The target is a FLYWCH-type domain-containing protein from Tubulinosematidae: MKEELLKLYSLKNRELMVYDEYIYGFDKNNKHNRSWRCKIKGCKGRLYTDYEDKDVIKTVSHDHDPIPLEVAHIMIINKLRGLI

The starting nanobody, numbered sequentially along its chain, is: EVQLVESGGGLVQPGGSLRLSCAASGGTSSINVMGWFRQAPGKEREFVAAISLSTGIAAYADSVKGRFTISADNSKNTAYLQMNSLKPEDTAVYYCAKLRGIGRYDWGQGTLVTVSS

Co-folded model of the target and the binder:
Amino acid sequence: MKEELLKLYSLKNRELMVYDEYIYGFDKNNKHNRSWRCKIKGCKGRLYTDYEDKDVIKTVSHDHDPIPLEVAHIMIINKLRGLI
Amino acid sequence: EVQLVESGGGLVQPGGSLRLSCAASGGTSSINVMGWFRQAPGKEREFVAAISLSTGIAAYADSVKGRFTISADNSKNTAYLQMNSLKPEDTAVYYCAKLRGIGRYDWGQGTLVTVSS
Repeated sequence: MKEELLKLYSLKNRELMVYDEYIYGFDKNNKHNRSWRCKIKGCKGRLYTDYEDKDVIKTVSHDHDPIPLEVAHIMIINKLRGLI
Repeated sequence: EVQLVESGGGLVQPGGSLRLSCAASGGTSSINVMGWFRQAPGKEREFVAAISLSTGIAAYADSVKGRFTISADNSKNTAYLQMNSLKPEDTAVYYCAKLRGIGRYDWGQGTLVTVSS
């Protein structure tokens, strides 16, 4: 787990983004970026990326600690499915 | 209530090996993922490795890939961390963890690993 973006997929094939040991679901395309919402219900954490999902533009802080074991869990599921 | 008992820590020379064990007892969940974290003095706790006890598939932090191997014995609810090619920067208290839910872990007491000449 490091400072790079890692795109993963949920069991329903929705885009997930892992960054800095947090998990985000895709929110929307904005005029100048793409926004992502923390998967933890009620968390204010956000991630903004360029349209190619290659660079982080900015982040909004989470109200909880990093979730690295959950990240590992979703990585394992994606690996089992052949997606990474 | 889940209890996690670690063992296998100790003092080892650079380039040496250690094997850590973590046995889980008590409650279970449908998510059967266990892992190891470590915390060096003055640093934040960091993820090391995790494994699904159901599938045997593992994930690793970049810093330990190729040197550490996580494995599991599902019949004993036990995870193992084989640590090879140890370096002084691997010195830390190693904690076993079991995923219970999002943001919810059960933790072991920790076992000290010291890598020093």

Nothing here is measured at the bench; structures and binding outcomes alike are computational predictions.

The first candidate swaps binder Ile57 to Val and Tyr105 to Ile. Ile57, in CDR2, rests on target Ile76, Lys79 and Leu80, while Tyr105, in CDR3, lies against target Leu69 and Glu70 and hydrogen-bonds to both, reaching Leu69 at its backbone. With these swaps introduced, predicted affinity falls, and the starting design remains the baseline. No reliable pose emerges. Isoleucine cannot make the tyrosine's side-chain hydrogen bonds, but either swap could be responsible.

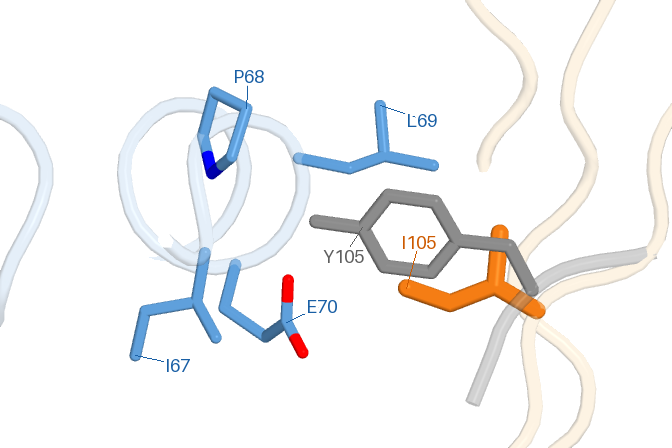
Tyr105 to Ile is overlaid on the earlier pose, with the old side chain gray, the new one orange and target Ile67, Pro68, Leu69 and Glu70 blue. These views use one predicted model apiece and draw its polar contacts as dashes; the text counts only contacts that most of the models share.

Next come Leu99 to Val and Gly101 to Ser in CDR3. Leu99 contacts target Leu69, Glu70 and His73, whereas Gly101 only grazes Glu70. In the model, the pair makes the binder stickier, and both join the baseline. Val99 keeps just Leu69, and Ser101 stays peripheral. Binder Phe47 shifts from target Ala72 to Leu69, and binder Ile57 loses target Lys79. These contacts do not explain the gain, and neither swap can be credited alone.

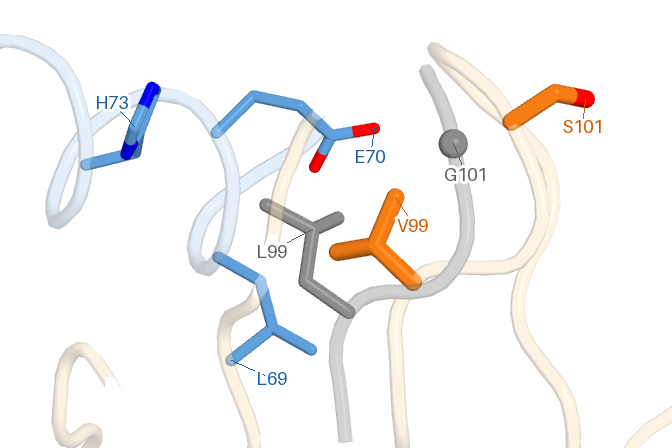
Leu99 to Val and Gly101 to Ser are shown with target Leu69, Glu70 and His73.

Ser52 to Leu changes a CDR2 residue that sits against Ile76 on the target's helix. The computed outcome is a large improvement, and the swap is carried forward. Leu52 spans target His73 and Ile76, while binder Ile31 gives up its contact with His73. A medium-sized nonpolar side chain probably covers this face of the helix better than a short polar one.

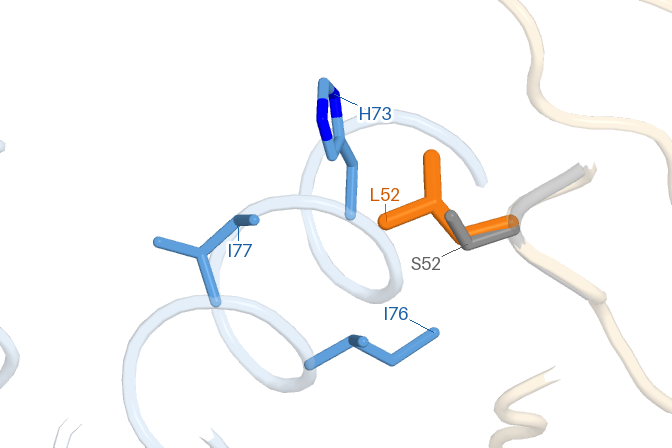
Ser52 to Leu is shown with target His73, Ile76 and Ile77.

Another candidate combines Val33 to Phe in CDR1 with Leu52 to Ser. Val33 touches target Leu69 and His73, next to where Leu52 covers His73 and Ile76. Placed in the baseline, the pair seems strongly unfavorable to predicted binding and is dropped. The model cannot place this binder with confidence. Undoing the leucine presumably costs what it gained, so the phenylalanine's own effect is unclear.

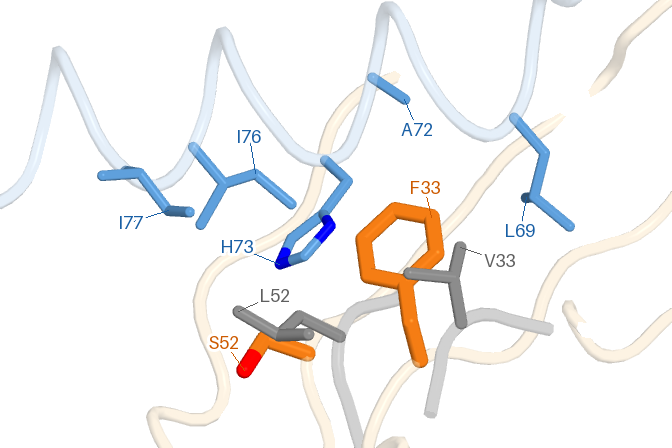
Val33 to Phe and Leu52 to Ser appear beside target Leu69, Ala72, His73 and Ile76.

Ala50 to Val alters a CDR2 residue in light contact with target Leu69 and Ala72. Carrying it, the nanobody is expected to bind far more weakly than the baseline, so alanine stays. There is no trustworthy pose to inspect, but a branched side chain may not fit so close beneath the helix.

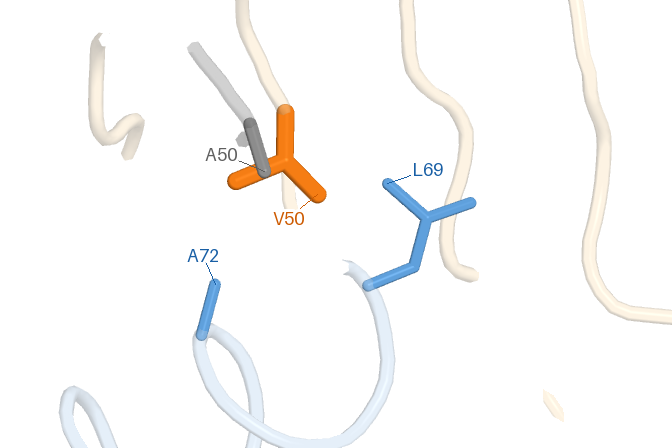
Ala50 to Val is shown with target Leu69 and Ala72.

In CDR3, Ile102 to Phe replaces a side chain that leans on Ile40 in a target loop. In terms of predicted binding, this is an improvement, and it enters the baseline. Phe102 keeps Ile40 and also reaches target Ile23, Lys39, Ile67 and Glu70. The broad ring likely fills a patch formed by the isoleucines and the aliphatic stems of the charged residues.

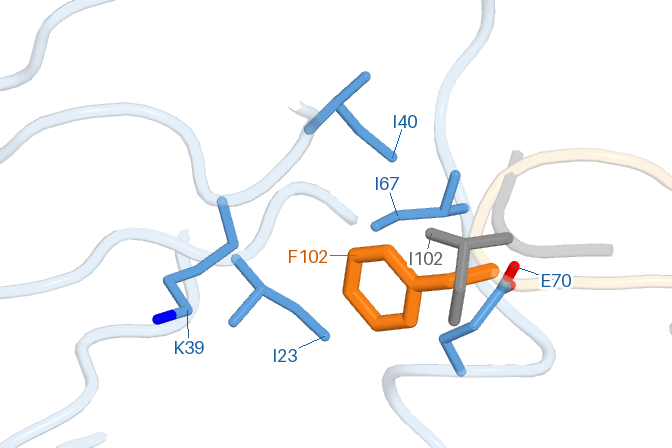
Ile102 to Phe is shown among target Ile23, Lys39, Ile40, Ile67 and Glu70.

Val33 to Leu lengthens the CDR1 side chain that meets target Leu69 and His73. With this swap, computed affinity drops, and valine is retained. Leu33 has the same partners, but contacts shift elsewhere: binder Phe47, Ala59 and Tyr105 pick up target Ala72, Ile76 and Pro68, respectively, while binder Phe102 loses target Ile23. The extra bulk may nudge the binder into a poorer seat despite the added contacts.

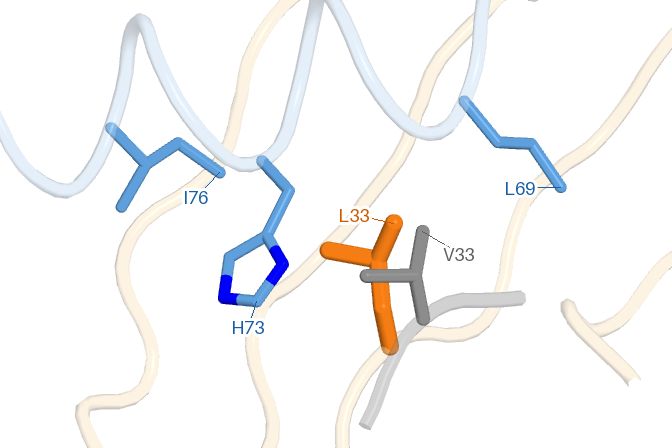
Val33 to Leu appears with target Leu69, His73 and Ile76.

Ile57 to Met changes the CDR2 residue now lying on target Ile76 and Leu80. In the model, it leaves the binder about as sticky as before, and the baseline keeps isoleucine. Met57 holds both contacts and adds target Lys79. Either nonpolar side chain seems adequate here, and reaching the lysine brings no evident benefit.

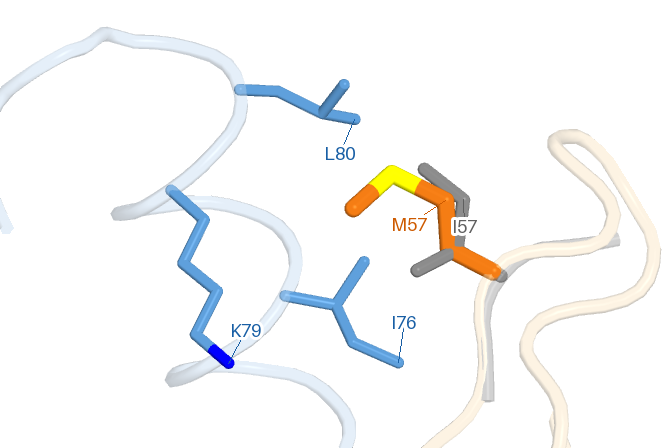
Ile57 to Met is shown with target Ile76, Lys79 and Leu80.

Gly35 to Ser adds a side chain where CDR1 just brushes target Leu69. The predicted outcome for engagement is a large loss, so glycine remains. No dependable complex is obtained. The likeliest reading is that even serine crowds Leu69 or puts a hydroxyl in greasy surroundings.

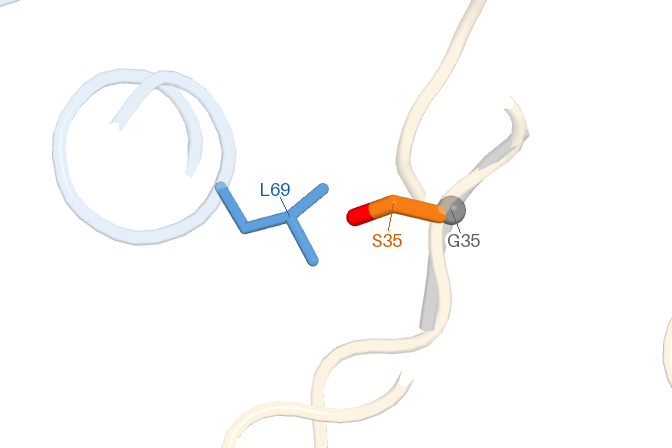
Gly35 to Ser is overlaid on the earlier pose beside target Leu69.

The next candidate pairs Ala97 to Gln with Phe102 to Tyr in CDR3. Ala97 scarcely reaches target Leu69, while Phe102 occupies the patch around target Ile40. Together they appear highly unfavorable to modelled binding, and neither is kept. The pose is uncertain. A long polar glutamine could intrude on Leu69, although this candidate alone cannot separate that from the added hydroxyl on the ring.

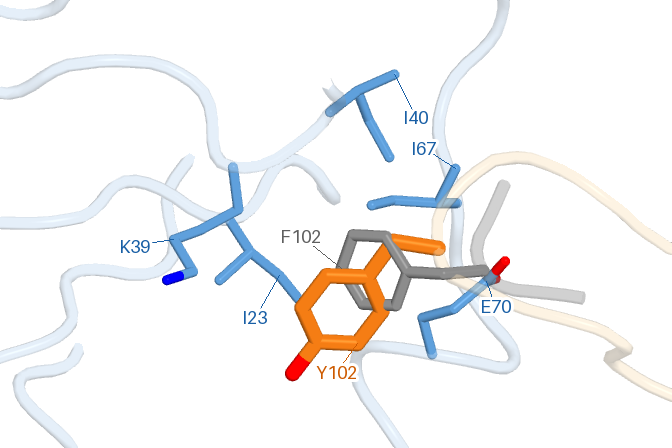
Phe102 to Tyr is shown with target Ile23, Lys39, Ile40, Ile67 and Glu70.

Ala59 to Tyr in CDR2 comes with Gly103 to Tyr in CDR3. Ala59 skims target Ala72 and Ile76, and the backbone of Gly103 hydrogen-bonds to target Glu70. Carrying both, the nanobody is predicted to be a weaker binder, and the baseline stands. Tyr59 contacts target Ala72, Met75 and Ile76, while Tyr103 keeps the hydrogen bond and adds target Ile40 and His64. Binder Phe102, however, loses target Ile23 and Ile67, which suggests that the new bulk displaces a ring that was already well seated.

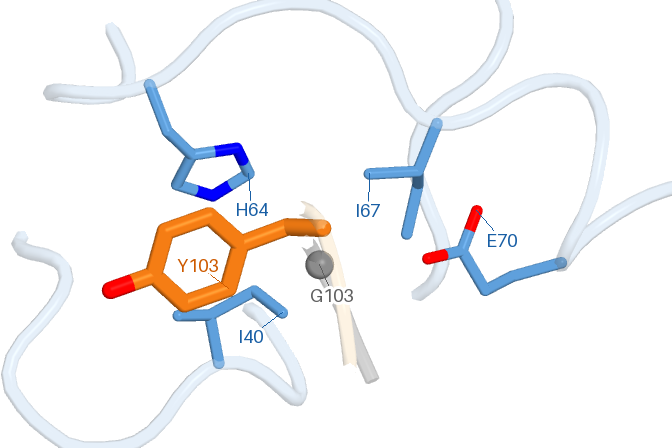
Gly103 to Tyr appears with target Ile40, His64, Ile67 and Glu70.

Leu52 to Tyr puts an aromatic ring where CDR2 covers target His73 and Ile76. For predicted binding, it is a long step backward, and leucine stays. Tyr52 touches the same residues, and binder Ile31 regains His73, so the contacts alone do not account for the loss. Since serine also does worse here, the site may prefer leucine's intermediate size and wholly nonpolar surface.

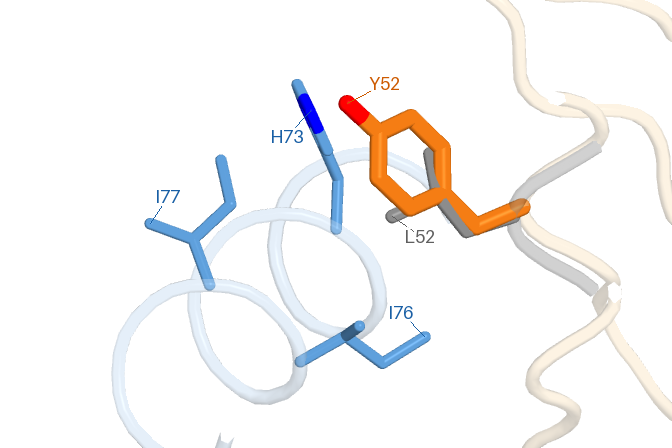
Leu52 to Tyr is shown with target His73, Ile76 and Ile77.

Phe102 to Val and Gly103 to His change CDR3 neighbors, one filling the patch around target Ile40 and the other bonding to target Glu70. With both introduced, computed affinity falls sharply, and the pair is discarded. Val102 reaches only Ile40, while His103 keeps the backbone bond and touches target Ile40 and His64. Binder Tyr105 gains target Ile67 and Pro68, and binder Phe47 loses target Leu69. Vacating much of the ring's patch is a plausible cause, though the histidine may contribute.

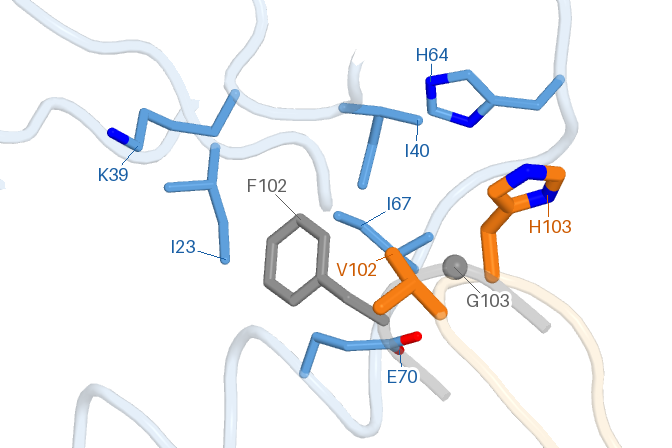
Phe102 to Val and Gly103 to His are shown with target Ile23, Lys39, Ile40, His64, Ile67 and Glu70.

Binder Gly35 to Ser is now combined with Phe102 to Trp, altering the glycine near target Leu69 and the ring beside target Ile40. The model makes this binder much less sticky, so the baseline is unchanged. No convincing pose results. The serine is damaging enough alone to explain this, which leaves tryptophan's effect unknown.

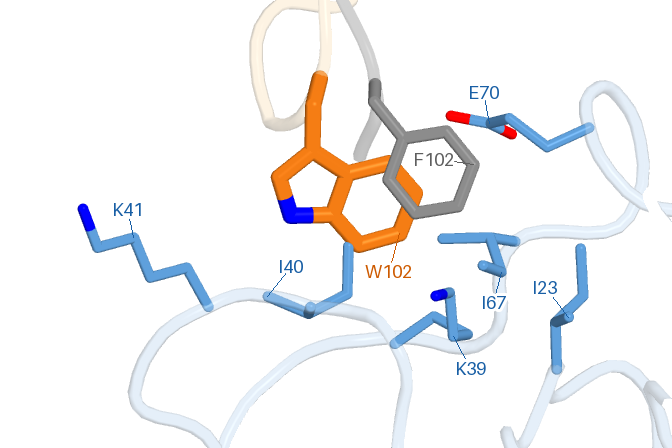
Phe102 to Trp is overlaid on the earlier pose among target Ile23, Lys39, Ile40, Lys41, Ile67 and Glu70.

Another pairing is binder Leu52 to Tyr with Gly103 to Tyr. The leucine lies over target His73 and Ile76, and the glycine's backbone bonds to target Glu70. The computed result is a heavy loss of engagement, and neither swap is adopted. The binder's placement is unresolved. Tyr52 does badly by itself, so little can be inferred about Tyr103.

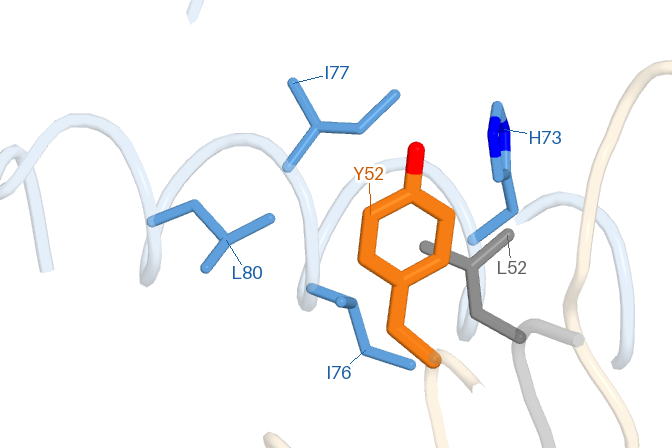
Leu52 to Tyr appears beside target His73, Ile76, Ile77 and Leu80.

Phe102 to Tyr, by itself, adds a hydroxyl to the CDR3 ring that contacts target Ile23, Lys39, Ile40, Ile67 and Glu70. The swap seems largely inconsequential for predicted binding, and the baseline keeps phenylalanine. Tyr102 retains all those partners except Ile23, so the shared ring is probably what matters. This also points to Ala97 to Gln as the likely source of the loss when the two were combined.

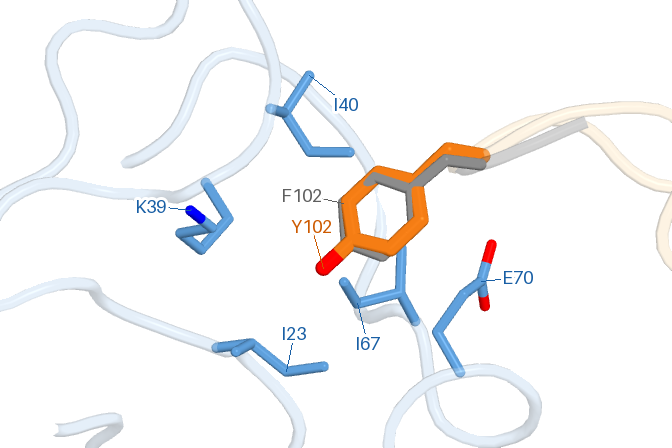
Phe102 to Tyr is shown among target Ile23, Lys39, Ile40, Ile67 and Glu70.

The best design overall carries Ser52 to Leu, Leu99 to Val, Gly101 to Ser and Ile102 to Phe. Its interface is modelled with confidence, and it is predicted to bind far better than the starting nanobody. Its sequence is: EVQLVESGGGLVQPGGSLRLSCAASGGTSSINVMGWFRQAPGKEREFVAAILLSTGIAAYADSVKGRFTISADNSKNTAYLQMNSLKPEDTAVYYCAKVRSFGRYDWGQGTLVTVSS

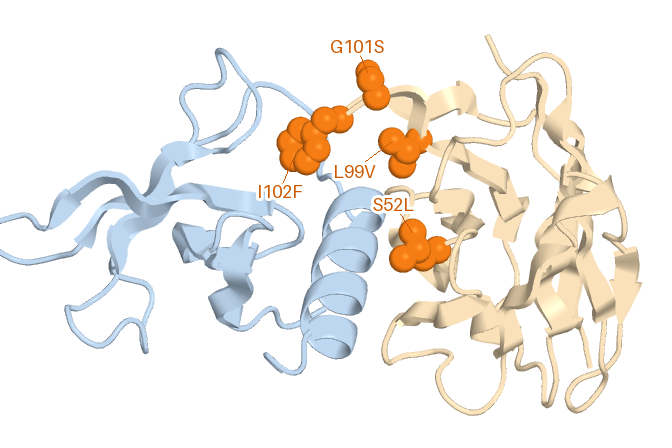
The whole final complex shows the target in pale blue and the binder in pale orange, with side chains that differ from the start as orange spheres.

The predictions favor a close, mostly nonpolar fit along the target helix from Pro68 to Leu80. Binder Val33, Val99 and the framework residues Phe37 and Phe47 gather around target Leu69, although Val99 is supported only jointly with Ser101. Farther along, target His73 and Ile76 prefer leucine at binder position 52 over serine or tyrosine, and isoleucine or methionine serves at position 57. Beside the helix, the patch around target Ile40 favors an aromatic ring, phenylalanine or tyrosine, at binder position 102. The polar anchors are the binder's Gly103 backbone and Tyr105, which both hydrogen-bond to target Glu70, with Tyr105 also bonding to the backbone of Leu69.

The predictions argue against enlarging the binder residues near target Leu69, namely Val33, Gly35, Ala50 and probably Ala97. A small residue making little contact there may be leaving room that the target needs. Bulky replacements for binder Gly103 also deserve caution, though they appear only alongside other swaps. Across these models, added contacts alone do not ensure better predicted binding, and side chains sized to the available space seem to fare best.